# Fitting a nanobody to a DUF4254 protein

A tryptophan, with its broad double ring, is the most distinctive residue at this largely helical site on a DUF4254 domain-containing protein from Cellulomonas. The binder is a nanobody, numbered sequentially along its chain. Every structure and outcome here is computed, with a prediction model's rating of the interface standing in for an experiment.

Target: MPILWCAHTDADQRGLLEALADWVSWLKDRYRLDHRVVPECWAQHSELVEELSALHLAWQVAYASTSPADAALTWHERFAMARIRFGDWVARTGCRPDAHRPPL

Starting nanobody: EVQLVESGGGLVQPGGSLRLSCAASGRTSRISEMGWFRQAPGQEREFVALILSGYDVTDYSDSAKGRFTISRDNAKNTVYLQMNSLKPEDTGVYFCAAKTHSDPGYAYWGQGTQVTVSS

Here is the predicted structure of the unmutated complex.
Amino acid sequence: MPILWCAHTDADQRGLLEALADWVSWLKDRYRLDHRVVPECWAQHSELVEELSALHLAWQVAYASTSPADAALTWHERFAMARIRFGDWVARTGCRPDAHRPPL
Amino acid sequence: EVQLVESGGGLVQPGGSLRLSCAASGRTSRISEMGWFRQAPGQEREFVALILSGYDVTDYSDSAKGRFTISRDNAKNTVYLQMNSLKPEDTGVYFCAAKTHSDPGYAYWGQGTQVTVSS
């Protein structure tokens, strides 16, 4: 089930965001993603939060202990496409490393 | 570092029900998956059910489907296994386990709780 952020209480949203942040930190390190794909301010951009949340769920399903052996290959194909979208969205924000640029 | 504590085991008659609990503590935001396993004497530990952290995704062994339900209470950091229509072959020690996104498999285990289904 995809996360519908607006349907959760503030306490539920904090817990979900903490888990997402831990996973995003791991993802950035594991795949050597730089700020042009996942900036430090990613959690302040709703498009990135939505896309990363969806990617996180798909990752958990693909790597679940009962998942088919080839599920991770499919996830990596989706991730490759998502990285292009991240690059486009981040470029539109004008954010720099360690410097969030608020939306106009 | 995650700690898991099971509770709720006991003796029950065939056809009965039991609810197991697994309370997680420590760095629980790192947990990506929690599961229940069981082990009968002289048998290898076998998978029963899993639940993905932060989502409504579950899976079950064939023997558990339709009888057991795994669920989660995020406020209490607790996972439950509701076991209905229990059979003598469900007898064993039930273990709660967890893994993080960094672990290749289940790295954290509770001590286990005994479930005995007997007339």
């Amino acid at each position: 089930m995809p996360i519908l952020w607006c349907a959760h209480t503030d306490a539920d949203q904090r817990g979900l965001l903490e888990a997402l942040a831990d996973w995003v930190s791991w993802l950035k390190d594991r795949y050597r993603l730089d700020h042009r794909v996942v900036p430090e301010c990613w959690a302040q951009h709703s498009e990135l939060v939505e896309e990363l949340s969806a990617l996180h769920l798909a990752w958990q399903v693909a790597y679940a202990s009962t998942s088919p052996a080839d599920a991770a290959l499919t996830w990596h194909e989706r991730f490759a496409m998502a990285r292009i979208r991240f690059g486009d969205w981040v470029a539109r924000t004008g954010c720099r490393p360690d410097a969030h640029r608020p939306p106009l | 570092e995650v700690q898991l504590v099971e509770s709720g085991g006991g003796l029950v008659q065939p056809g009965g029900s039991l609810r197991l609990s697994c309370a997680a503590s420590g760095r629980t935001s790192r947990i990506s998956e929690m599961g229940w396993f069981r082990q009968a004497p002289g048998q290898e530990r076998e998978f029963v059910a899993l639940i993905l952290s932060g989502y409504d995704v579950t899976d079950y062994s064939d023997s558990a489907k339709g009888r057991f339900t795994i669920s989660r209470d995020n406020a209490k950091n607790t996972v439950y296994l509701q076991m209905n229509s229990l059979k003598p072959e469900d007898t064993g020690v039930y273990f709660c386990a967890a893994k993080t996104h960094s672990d290749p498999g289940y790295a954290y285990w509770g001590q286990g709780t005994q479930v005995t289904v007997s007339s």

Each design alters the best design so far and is compared with it. Swaps are always in the nanobody.

## 1. L50W

What happens when L50W puts a large ring in CDR2? The design ranks about the same and is set aside. L50 rests against the target's T66, whereas tryptophan hydrogen-bonds to it and packs on A64. The nanobody's S32 backbone also gains a bond to the target's Q60, with no net benefit.

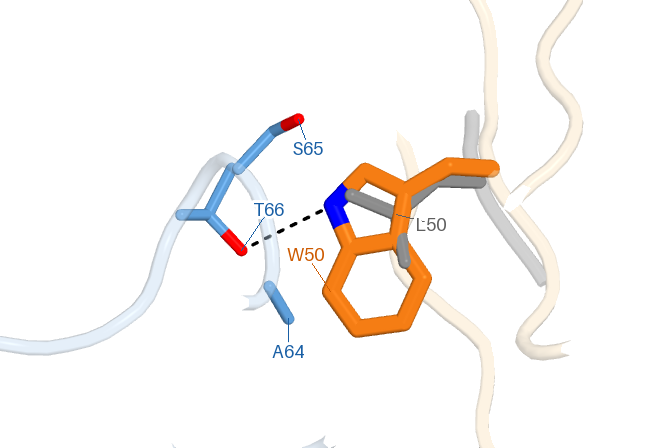
L50W beside the target's A64, S65 and T66, with the old side chain gray, the new one orange and target residues blue. Here and below, any dashes link polar atoms that lie close in one sampled model; the text follows the consensus of the predictions, so the two can differ.

## 2. S53T+K99R

How does S53T+K99R, in CDR2 and CDR3, fare? The ranking hardly moves, so neither swap stays. Residue 53 goes from grazing the target's Q60 to bonding with it through its backbone. Arginine, a positively charged donor like lysine, repeats K99's hydrogen bonds to the target's S65 and Y63 backbone.

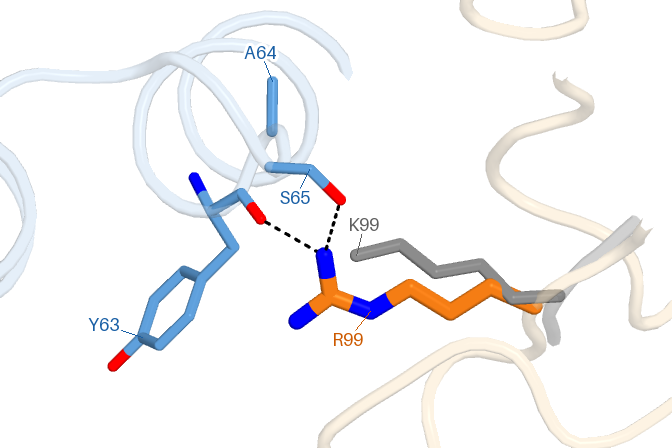
K99R with the target's Y63, A64 and S65.

## 3. Y55A+H101P

What does Y55A+H101P do in the same loops? It ranks far lower, with no reliable binding pose, and is dropped. Y55 lies against the target's I3, H56, L57 and Q60 and hydrogen-bonds to H56, while H101 meets W23, W26 and W59. Losing either ring could explain the result, as could proline's constraint on the backbone.

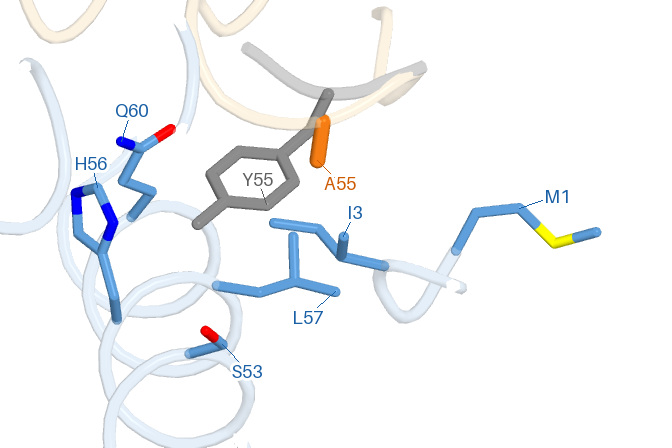
Y55A laid onto the earlier pose, near the target's H56, L57 and Q60.

## 4. L52F

How does phenylalanine compare with leucine in the CDR2 swap L52F? It ranks much lower and is discarded. L52 nestles against the target's Q60 and V61, but the variant cannot be placed with confidence. Both side chains are hydrophobic, so the ring's size or shape is the likely problem.

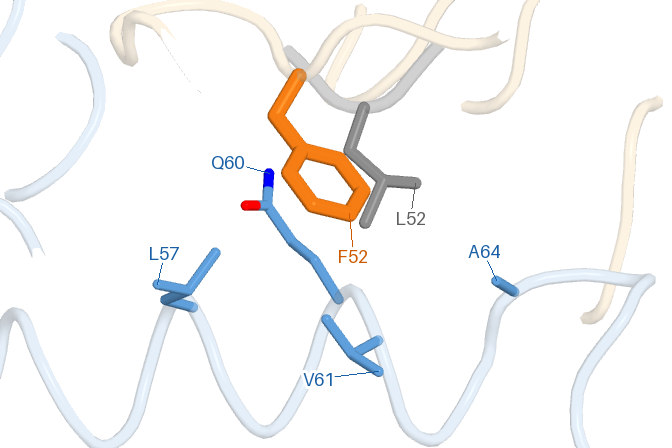
L52F among the target's L57, Q60, V61 and A64.

## 5. S29D+S102I

What comes of S29D+S102I, in CDR1 and CDR3? The design ranks far lower, its pose uncertain, and both serines stay. S29 skims the target's E18, A19 and D22, and S102 brushes W26. Aspartate may be repelled by those acidic neighbors, though isoleucine could equally be responsible.

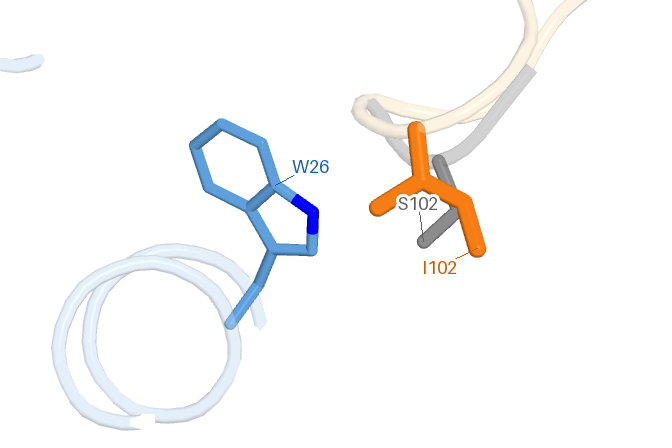
S102I laid onto the earlier pose, beside the target's W26.

## 6. V57I

Does the extra carbon of V57I matter in CDR2? The ranking is essentially unchanged, and valine stays. It lightly touches the target's M1 and L57, and isoleucine is just as distant from L57 and V61. This position seems peripheral.

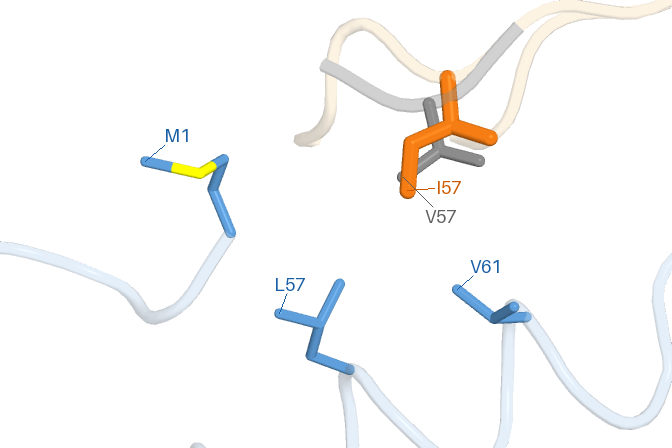
V57I near the target's M1, L57 and V61.

## 7. Y106F

What follows when Y106F removes a hydroxyl from CDR3? The design ranks far lower and is dropped. Y106 makes only glancing contact with the target's S65, yet the variant has no dependable pose. The contacts do not explain this.

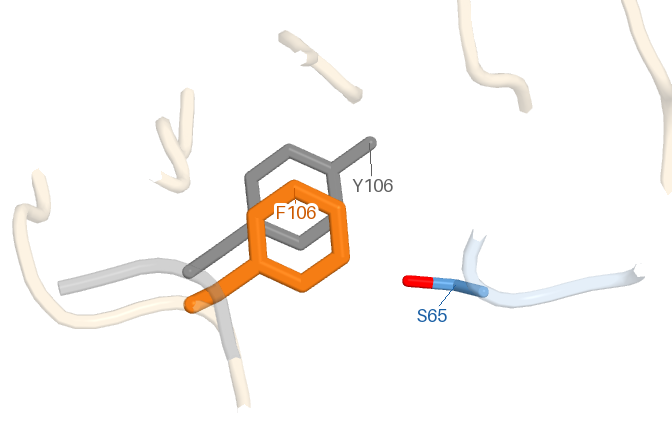
Y106F beside the target's S65.

## 8. G54Y+Y106F

And if the same swap comes with a CDR2 change, as G54Y+Y106F? This pair also ranks far lower and is left behind. G54 only just reaches the target's L16, and the variant's placement is unreliable. Since Y106F does this alone, we learn little about tyrosine at 54.

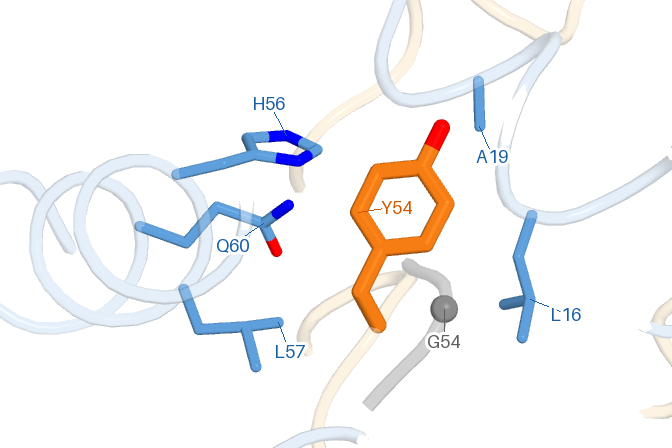
G54Y near the target's L16, A19, H56, L57 and Q60.

## 9. S53G+S102Y

Where does S53G+S102Y, spanning CDR2 and CDR3, land? It ranks higher and becomes the best design so far. Glycine, like serine, only grazes the target's Q60. Y102 packs on the target's W26, which serine merely brushed, and neighboring H101 now contacts the target's D22. Ring against ring is a plausible reason, but neither swap is tested alone.

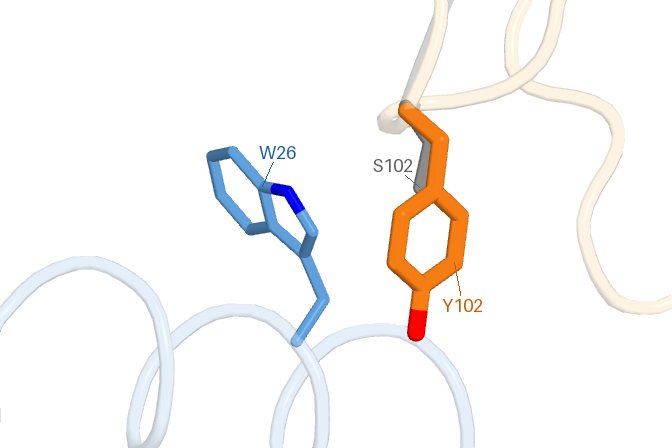
S102Y beside the target's W26.

## 10. L50F+D59M

What is the effect of L50F+D59M in CDR2? A far lower ranking rules it out, and no trustworthy pose emerges. L50 and D59 both pack on the target's T66, and D59 hydrogen-bonds to it. Methionine cannot replace that polar contact well, and position 50 earlier accepts tryptophan, so D59M is the likelier cause, though unproven.

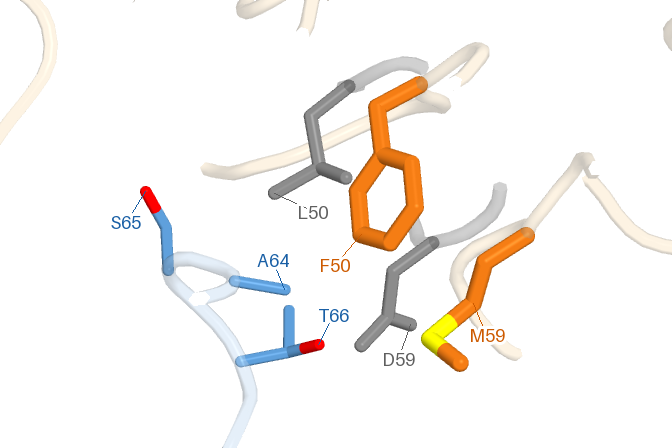
L50F+D59M around the target's A64, S65 and T66.

## 11. S29K

How does a positive charge in CDR1, from S29K, play out? The design ranks level, and serine remains. By now S29 packs on the target's E18 and hydrogen-bonds to D22. Lysine instead leans on A19 without forming a salt bridge, while the nanobody's H101 gains a bond to D22, perhaps evening the trade.

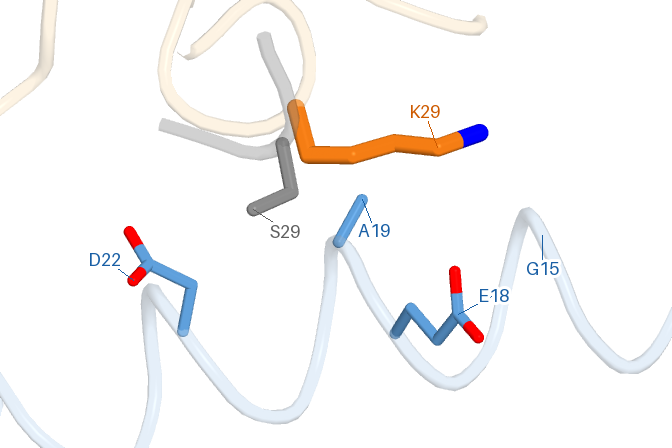
S29K near the target's G15, E18, A19 and D22.

## 12. G54V+Y106L

What about G54V+Y106L, in CDR2 and CDR3? This design ranks higher, and both swaps carry forward. Valine packs on the target's L16 and A19, a nonpolar patch that glycine leaves largely uncovered. L106 stays at the fringe of the target's S65, and the nanobody's K99 loses its bond to that serine. The new packing may drive the gain, though the swaps are not separated.

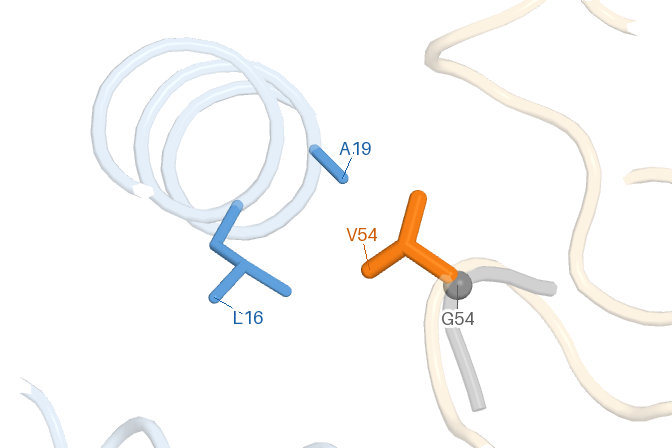
G54V beside the target's L16 and A19.

## 13. E33Y+Y102I

How do CDR1 and CDR3 respond to E33Y+Y102I? The design ranks much lower, lacks a credible pose and is not kept. E33 hydrogen-bonds to the side chain and backbone of the target's S65, and Y102 lies on W26. Losing either the carboxylate or the ring could account for it.

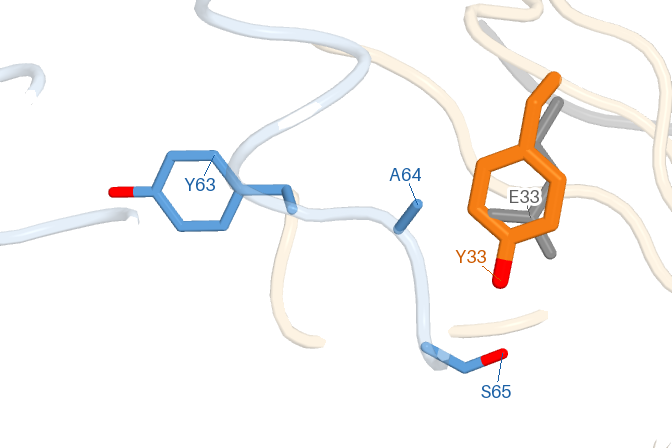
E33Y near the target's Y63, A64 and S65.

## 14. L50V+K99Y

What does L50V+K99Y, in CDR2 and CDR3, bring? It ranks far lower and is abandoned, with its placement unresolved. L50 covers the target's T66, and K99 donates a hydrogen bond to the Y63 backbone. Valine may be too short, or tyrosine a poor substitute for a long, flexible donor.

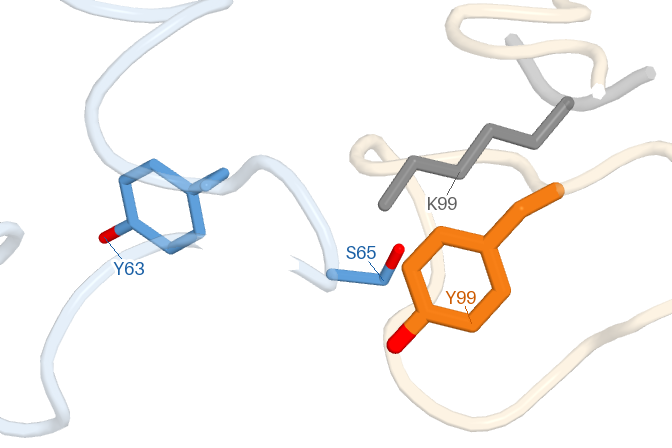
K99Y near the target's Y63 and S65.

## 15. S29T+V54I

What changes when S29T+V54I adds a carbon each to CDR1 and CDR2? The ranking holds steady, and neither is adopted. Threonine keeps serine's bond to the target's D22 but loses the packing on E18. Isoleucine covers L16 and A19 as valine does and also reaches the target's I3.

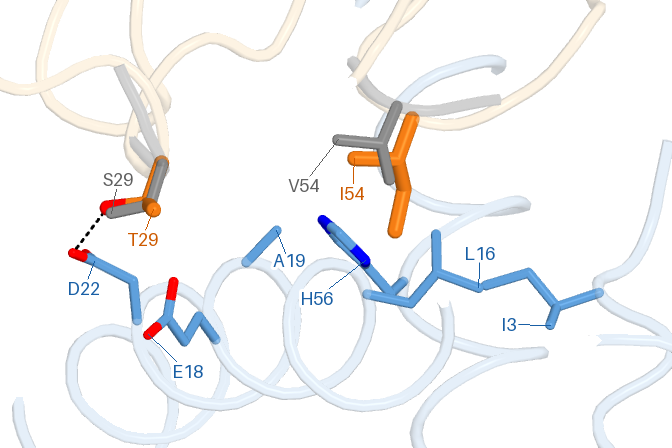
S29T+V54I with the target's I3, L16, E18, A19, D22 and H56.

## 16. H101I+Y102H

How do the adjacent CDR3 swaps H101I+Y102H turn out? They rank far lower and are dropped. I101 retains the target's W26 and W59 but loses histidine's contacts with D22 and W23, while H102 scarcely reaches W26. The nanobody's K99 regains its bond to S65, but its S29 lets go of E18 and D22, and its S32 of Q60. The loosening appears to spread beyond CDR3.

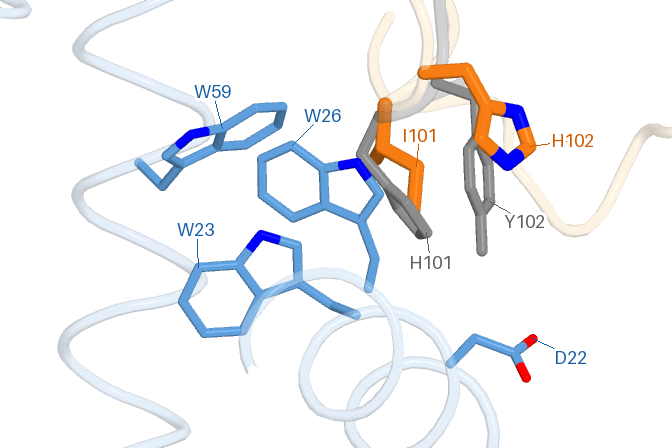
H101I+Y102H with the target's D22, W23, W26 and W59.

## 17. R30S

What results when R30S trades a CDR1 arginine for serine? The design ranks higher, and the swap is kept. R30 packs on the target's D22 without a salt bridge, and serine hardly touches it. The nanobody's R27 now forms that bridge, its S29 packs on D22, and its H101 backbone bonds to the target's W26. The smaller residue may let its neighbors settle into better positions.

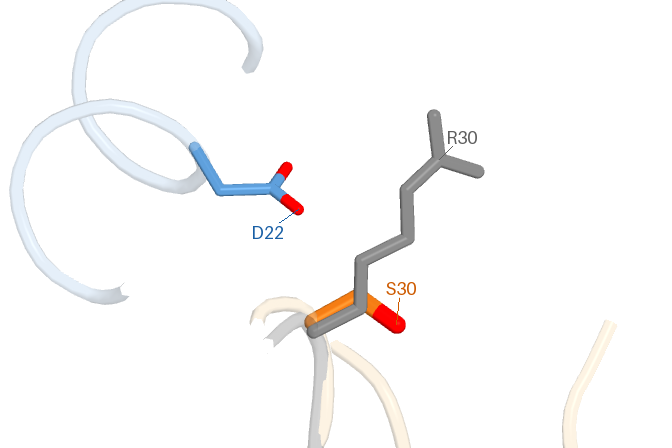
R30S beside the target's D22.

## What this target wants

The best design overall carries R30S+S53G+G54V+S102Y+Y106L. It ranks far higher than the start, with a confidently predicted interface.

Final nanobody: EVQLVESGGGLVQPGGSLRLSCAASGRTSSISEMGWFRQAPGQEREFVALILGVYDVTDYSDSAKGRFTISRDNAKNTVYLQMNSLKPEDTGVYFCAAKTHYDPGLAYWGQGTQVTVSS

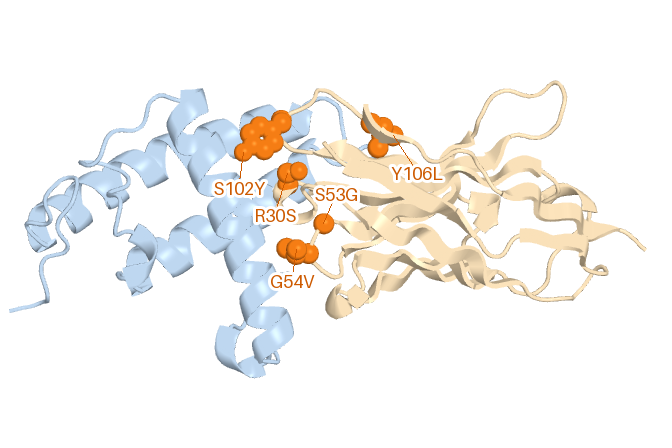
The final complex, with the target pale blue, the nanobody pale orange and side chains that differ from the start as orange spheres.

The predictions favor rings at the target's tryptophans: the nanobody's H101 against W23, W26 and W59, and its Y102 against W26. They also favor polar partners around the target's D22, supplied by R27, S29, H101 and Y102, with a small residue at nanobody position 30.

In CDR2, the favored pattern is valine or isoleucine at 54 over the target's L16 and A19, leucine at 52 against Q60 and V61, and tyrosine at 55 along H56 and L57. The target's loop from Y63 to T66 is met by hydrogen bonds from E33, D59 and lysine or arginine at 99, with F47 and L50 covering T66.

For predicted binding, avoid phenylalanine at nanobody positions 52 and 106, each costly alone. Be wary too of aspartate at 29, isoleucine at 102, and removing the rings or loop-binding polar groups above, although that evidence comes only from paired swaps.